Stepwise mutation of an antibody Fv against a Methylobacteriaceae histidine kinase

The target is a histidine kinase from Methylobacteriaceae, and the sequence used may represent one domain of it. The binder, an antibody Fv, is modelled on a site that combines the target's N-terminus and first helix with the end of a later helix, the following loop and the C-terminal tail.

Target sequence: MTAHEIVDLNRARAALARQCHAITKRMGAIDLAPVSMAEDLTRILLAIEAVDRALVVAGHPYLPPELQAGT

Starting Fv: VH: QVQLQQSGPGLVKPSGTLSLTCAVSGASISSGYWWSWVRQSPGRGLEWIGGILPGVNTNYSPSLKSRVTMSVDQPKNQFSLHLTSVTAADTAVYYCARMGYNYGYWGQGTLVTVSS VL: DIQLTQSPSSLSVSVGDRVTITCRASQADDVIIAWYQQKPGKAPKLLLYAADELQSGVPSRFSGSGSGTDFTLTISSLQPEDFATYYCQHVFKDFFFGGGTKVEIK

Predicted complex (target, then binder):
């Protein structure tokens, strides 16, 4: 994995986290979530898992902002 | 919270071996992070010594790699530095650190003096 | 192996001054630059990552820029707590530092 790929994957991971938050927030505000919304969340979570595994192998795991305290 | 606590002797005789250990709390050492040692001689800059990615890779600074060994003790959640054949030039504050893309957690630092 | 050349090695400045520190990498490919601040007797503190991203809790007067081989750290209006030594760092599977820039009170 190149340094540019590490930067790109970290940026993509942050974007996926924002999308995941947006979808889960919408789902929590409705009584019955549409299947299409559940499918979108599933695809985002699978993408997150793939990106996180690649970053772990490279030694640069994604760290959410709330866990960056004390750096 | 992730904390890195250093231990080891602060005085080493010339030609001896410098040995330091870093105990990690708040995270597993096997979580896919580079665990590094960095030193700083009095009045000088930071020098990366090397790092270990447990189970995957170990990288040492070219200037030190003939004398440096790093290891992981997974059950104790610790990693260690060994620097052989030390001289007065190896007198420095030594830091352990977990460094990566957007984080840097550092130990408290250990002054190691190489003297008779 | 990537070498990082920082300039200047020291600065004598006053509170309120704009401070610019440069870091030059020996190659353009595979370079990720971070910036650290270190005060005497303390471990370094991460300020910026990926050349221009502010770490959480770092004041907005700090900024970074650069691409290829040339990178800069800027302090827009120096504050009393900003007198320190600053290091650029290459971040990959090796973590080499620049030589440092000491920012001192004039």

All structures and binding outcomes described here come from computation, and none has been measured. Binder residues are marked HC (heavy chain) or LC (light chain), and unmarked residues belong to the target. Numbering is sequential along each chain and follows no antibody scheme. Each step mutates the parent sequence, meaning the best design up to that point, and is compared with it.

Step 1 is HC Y101F, in CDR-H3. The tyrosine lies against V7 and N10 of the first helix, and its backbone hydrogen-bonds to H60. The variant ranks worse. Phenylalanine keeps these contacts and adds packing with H60, while LC D52 and LC E53 form salt bridges with R11. These gains do not explain the decline, which suggests that the hydroxyl contributes in a less obvious way.

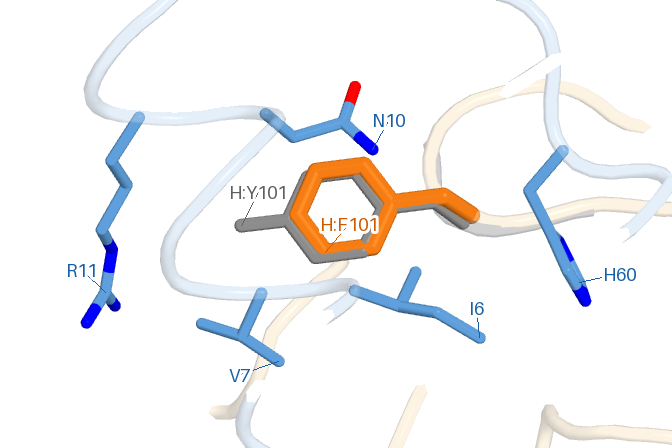
HC Y101F is shown with the old side chain in gray, the new one in orange, and target residues I6, V7, N10, R11 and H60 in blue. Dashes in these pictures mark polar contacts in a single prediction; some don't hold up in repeat predictions, and the text doesn't count them.

Step 2 replaces the same tyrosine, as HC Y101Q, and adds LC I32Y, at a CDR-L1 isoleucine that contacts A3, I6 and V7. The pair is predicted to impair binding severely. Glutamine hydrogen-bonds to N10 and the H60 backbone, but LC Y32 misses A3, and HC W34 and HC L53 lose their hold on the A58–G59 segment. Polar bonds may be a poor exchange for packing against the helix, although either mutation could be responsible.

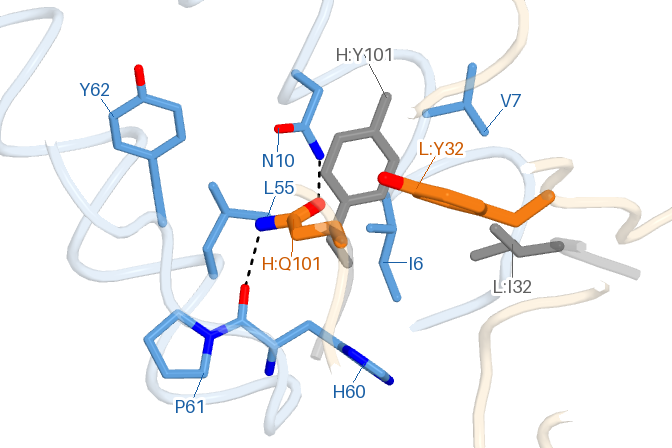
HC Y101Q and LC I32Y are shown with target residues including I6, V7, N10 and H60.

Step 3, HC G100N, adds a side chain to a CDR-H3 glycine that only grazes H60. It ranks far worse. The asparagine cannot be placed reliably, so contacts offer no explanation. The loop may depend on the small size or backbone freedom of glycine.

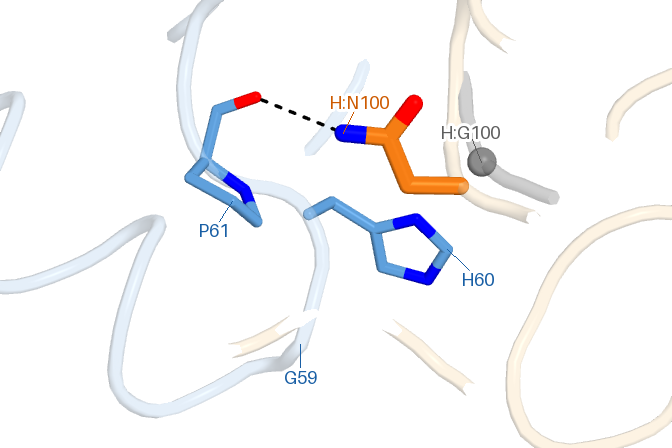
HC G100N is shown beside target residues G59, H60 and P61.

Step 4 makes HC L53I in CDR-H2, where leucine rests on G59. The ranking is essentially unchanged, and the mutation is not kept. Isoleucine hardly reaches G59, and the bond from HC W34 to A58 is lost, while HC Y103 gains one to the P61 backbone. Such losses and gains may roughly cancel.

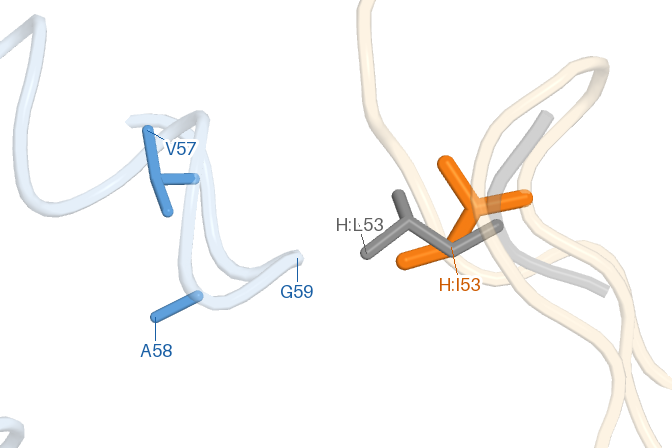
HC L53I is shown beside target residues V57, A58 and G59.

Step 5 returns to the glycine near H60 with HC G100Q, which ranks worse. Glutamine hydrogen-bonds to the P61 backbone and its neighbours gain contacts, but in the tail the bonds from HC Y105 to L67 and from LC Q55 to T71 disappear. As with asparagine, a side chain here probably disturbs how CDR-H3 sits.

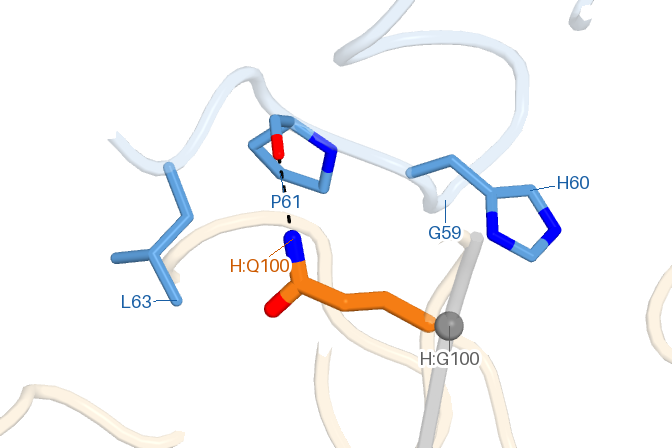
HC G100Q is shown with target residues G59, H60, P61 and L63.

Step 6 is HC G32H, at a CDR-H1 glycine in marginal contact with V56, G59, H60 and P61. The mutation is predicted to impair binding. Histidine packs against V56, while HC Y105 loses contact with G70. Fitting a ring so near the target loop may cost more than the new contact returns.

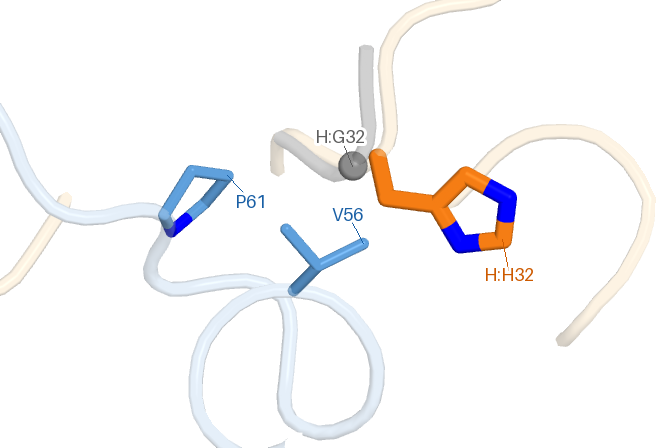
HC G32H is shown with target residues V56 and P61.

Step 7, HC R98N, changes a CDR-H3 arginine that has no persistent contact with the target. The result ranks worse. Asparagine makes no such contact either, yet both HC Y105 and LC Q55 release T71. The effect is probably indirect, with a large side chain here helping to position nearby residues.

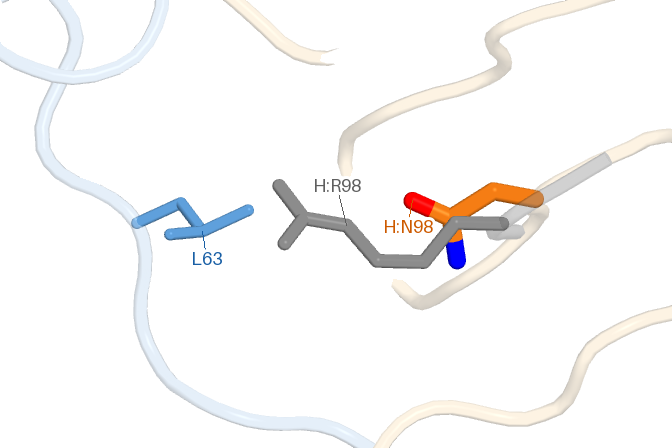
HC R98N is shown with target residue L63.

Step 8 introduces LC F92H in CDR-L3. The phenylalanine covers M1, T2, A3 and I6, and its backbone bonds to H60. Predicted binding stays about level, and the parent sequence is retained. Histidine keeps the contacts with T2, A3 and H60, gives up I6, and hydrogen-bonds to the backbones of M1 and A3. At the target's N-terminus, polar contacts seem able to offset some lost hydrophobic packing.

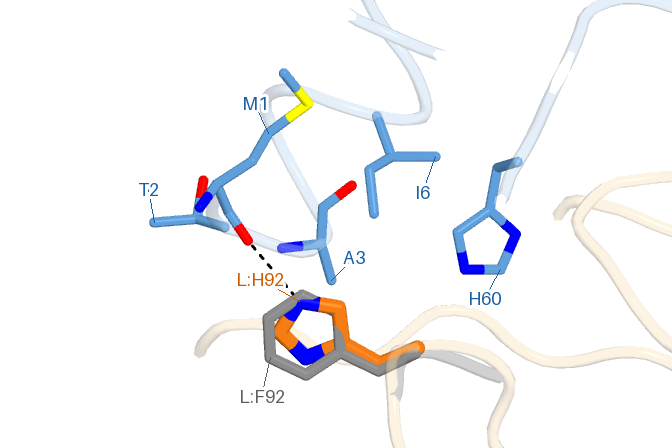
LC F92H is shown with target residues M1, T2, A3, I6 and H60.

Step 9 combines HC W34F and HC Y105T. The CDR-H1 tryptophan bonds to the A58 backbone and lies on G59, while the CDR-H3 tyrosine bonds to the L67 backbone and touches G70 and T71. The double mutant ranks worse. The Fv shifts on the target, leaving HC F34 only brushing G59 and P61, HC T105 against T71, and HC Y101 without its bond to H60. Phenylalanine lacks the indole NH that may anchor this edge, but its effect cannot be separated from that of the threonine.

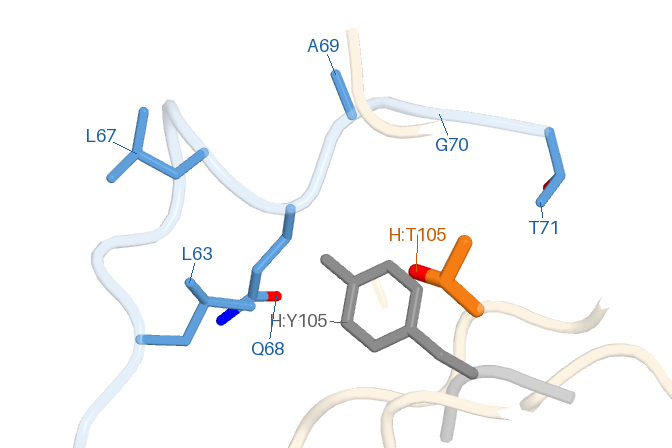
HC Y105T is shown with target residues L63 and L67 through T71.

Step 10 makes HC Y105E alone, replacing the tyrosine that contacts L67, G70 and T71. It is predicted to improve binding and enters the parent sequence. Glutamate lies along Q68 and A69 and bonds to the A69 backbone. HC N102 gains packing with Y62 and a bond to the L63 backbone, and HC W34 reaches H60, although LC Q55 loses its bond to T71. A flexible hydrogen-bond acceptor may suit the tail while letting CDR-H3 settle against the target loop.

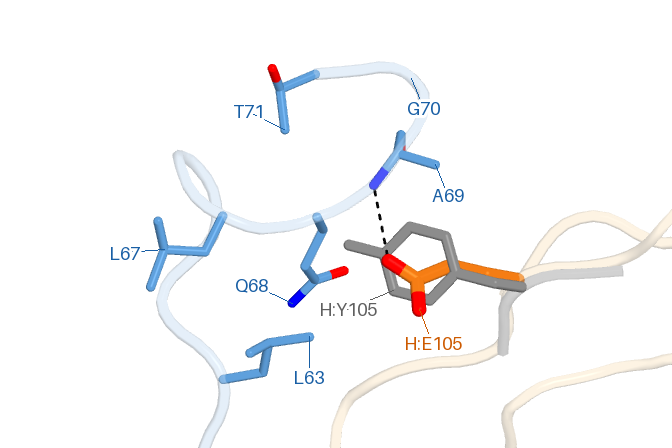
HC Y105E is shown with target residues L63 and L67 through T71.

Step 11 pairs HC Y101L with HC N102R. The tyrosine now contacts V7, N10 and H60, and the asparagine lies against Y62 and L63 and bonds to the L63 backbone, with its own backbone bonded to Q68. This design ranks far worse. Leucine retains V7, N10 and the backbone bond to H60, but arginine bonds only to Q68. Loss of the aromatic ring, of a short amide fitted to the loop, or of both is a plausible cause.

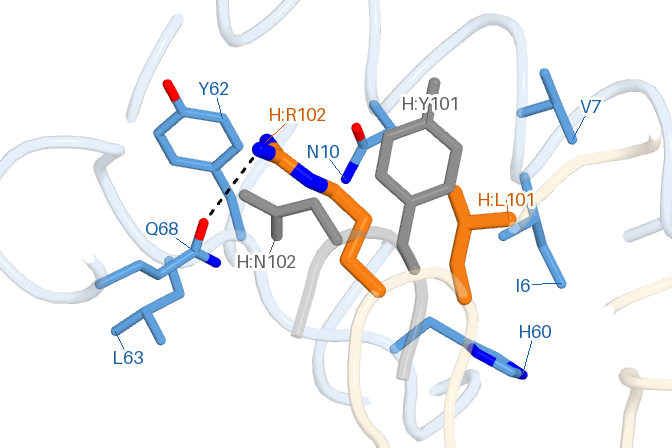
HC Y101L and HC N102R are shown with target residues including V7, N10, H60, Y62, L63 and Q68.

Step 12, LC Q55S, shortens a CDR-L2 glutamine that hydrogen-bonds to Q68 in the parent sequence. The change is predicted to impair binding. Serine scarcely contacts Q68, and HC E105 loses both its packing with Q68 and its bond to A69. The length of glutamine appears to help hold the tail in place.

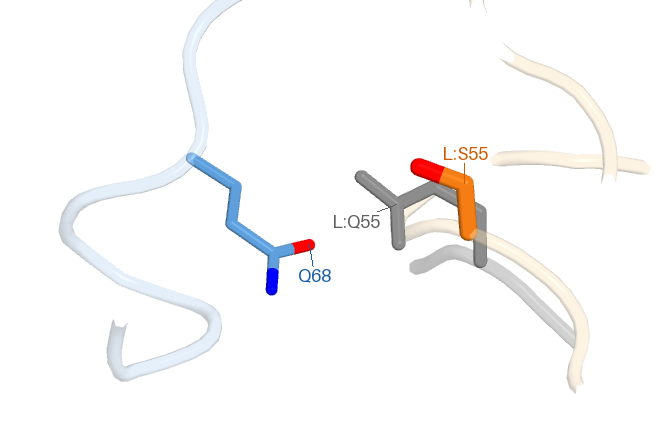
LC Q55S is shown with target residue Q68.

Step 13 repeats HC Y101F, now alongside HC E105, at the tyrosine touching V7, N10 and H60. Again it ranks worse. The ring stays on V7 and N10 and the R11 salt bridges reappear, but HC N102 loses Y62 and its bond to L63. A decline in both backgrounds supports a role for the hydroxyl.

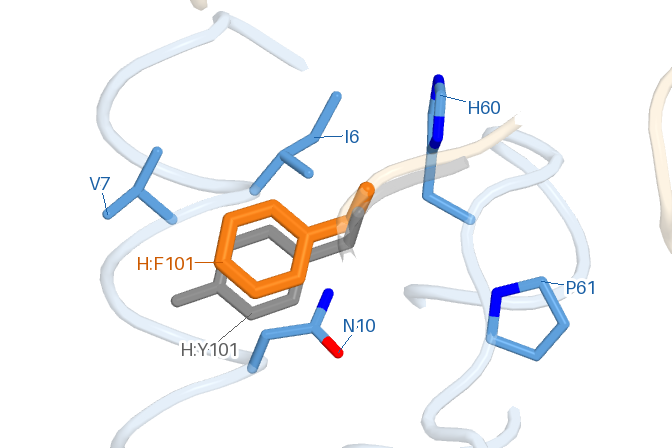
HC Y101F is shown with target residues I6, V7, N10, H60 and P61.

Step 14 is LC K93A, at a CDR-L3 lysine with no stable target contact. The variant ranks worse than the parent sequence. Alanine also stays clear of the target, while HC Y101 loses packing with H60 and HC N102 loosens from Y62 and L63. An indirect effect is likely, but the contacts do not show how it arises.

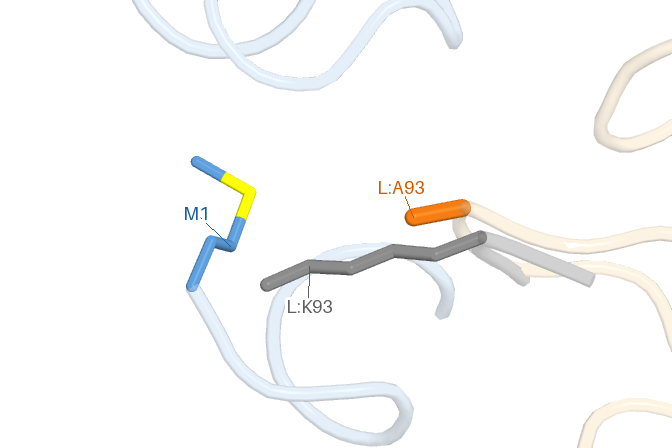
LC K93A is shown with target residue M1.

Step 15 combines HC R98W and HC Y103I. The arginine only skims L63 and L67, whereas the tyrosine touches L63 and bonds to the G59 backbone. The pair ranks better, and both mutations are carried forward. Tryptophan and isoleucine each pack against L63, isoleucine also meets Q68, and HC L53 gains A58. The bond to G59 is gone, and HC E105 loses its Q68 packing and A69 bond. Hydrophobic enclosure of L63 may outweigh these losses, though neither mutation can be credited alone.

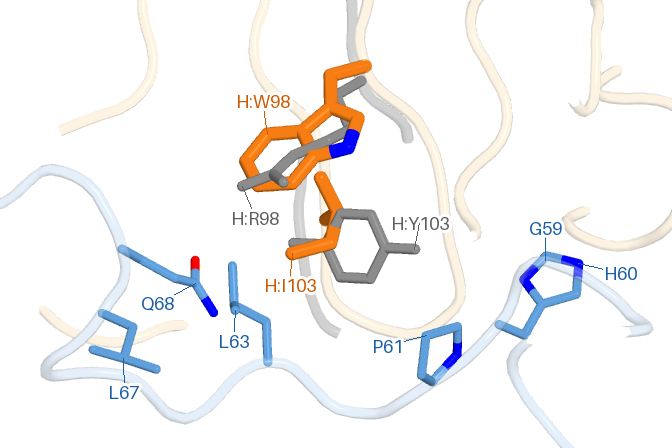
HC R98W and HC Y103I are shown with target residues including G59, L63, L67 and Q68.

Step 16, HC V56G, removes a CDR-H2 side chain in glancing contact with V57. It is predicted to impair binding greatly. Glycine has no lasting contact, and HC L53 loses A58. These small changes hardly account for so large an effect, which may instead reflect a more flexible CDR-H2.

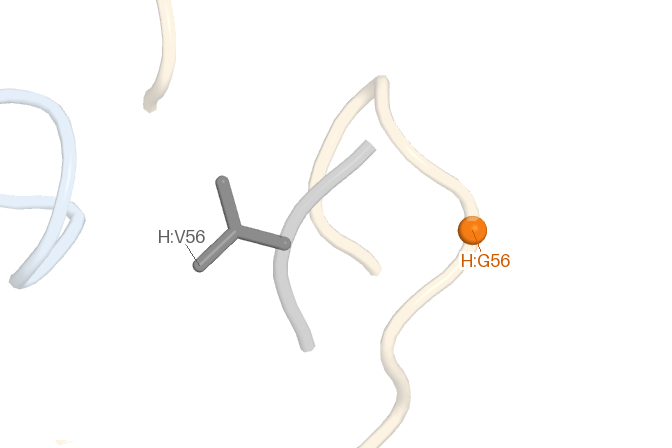
HC V56G is shown with the old binder laid onto the new pose and no target residue near enough to draw.

Step 17 joins HC Y101N with the framework mutation LC Y49L. HC Y101 now packs against V7, N10, H60 and Y62, while LC Y49 lies just within reach of Y62. The combination ranks far worse. Asparagine bonds to N10, touches H60 and forms a backbone-to-backbone bond with P61, and leucine makes no stable contact. The Fv moves, and both HC W34 and HC L53 lose A58. As in step 2, an amide may be unable to replace the ring, although the framework change could also contribute.

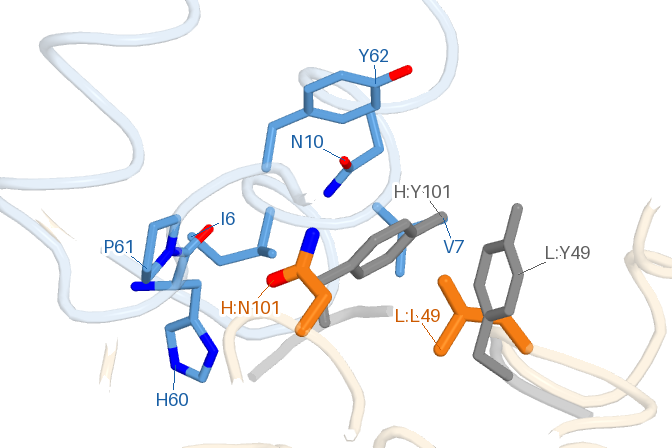
HC Y101N and LC Y49L are shown with target residues including V7, N10, H60, P61 and Y62.

The best design overall is that of step 15, which carries HC R98W, HC Y103I and HC Y105E. It ranks better than the starting Fv, and its interface is predicted with moderate confidence.

Final Fv: VH: QVQLQQSGPGLVKPSGTLSLTCAVSGASISSGYWWSWVRQSPGRGLEWIGGILPGVNTNYSPSLKSRVTMSVDQPKNQFSLHLTSVTAADTAVYYCAWMGYNIGEWGQGTLVTVSS VL: DIQLTQSPSSLSVSVGDRVTITCRASQADDVIIAWYQQKPGKAPKLLLYAADELQSGVPSRFSGSGSGTDFTLTISSLQPEDFATYYCQHVFKDFFFGGGTKVEIK

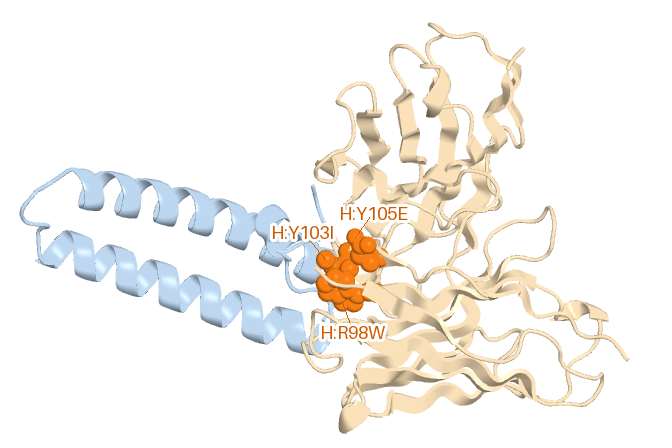
The whole final complex is shown with the target in pale blue, the binder in pale orange and the mutated side chains as orange spheres.

Against this target, the predictions favor a binder that bridges the first helix and the G59–L63 loop. Tyrosine at HC 101 spans V7, N10, H60 and Y62, and every design that replaces it ranks worse, though only phenylalanine is tested alone. LC D30, LC I32 and LC F92 cover the N-terminal end, with histidine tolerated at LC 92. Along the loop, the preferred arrangement has aromatic HC Y33 and LC F95 against P61 and H60, and hydrogen bonds from HC W34 and the short amide of HC N102 to the backbones of A58 and L63. The L63 side chain appears to prefer hydrophobic partners, supplied jointly by HC W98 and HC I103. Near the tail, the favored residues are long and polar: glutamate at HC 105 and glutamine at LC 55.

The predictions argue against amide side chains at HC G100, a bulky ring at HC G32, and trimming HC V56 or LC K93 merely because they make little direct contact. New salt bridges to R11 occur only in designs that rank worse, so they are not expected to make up for disturbing the residues that join helix and loop.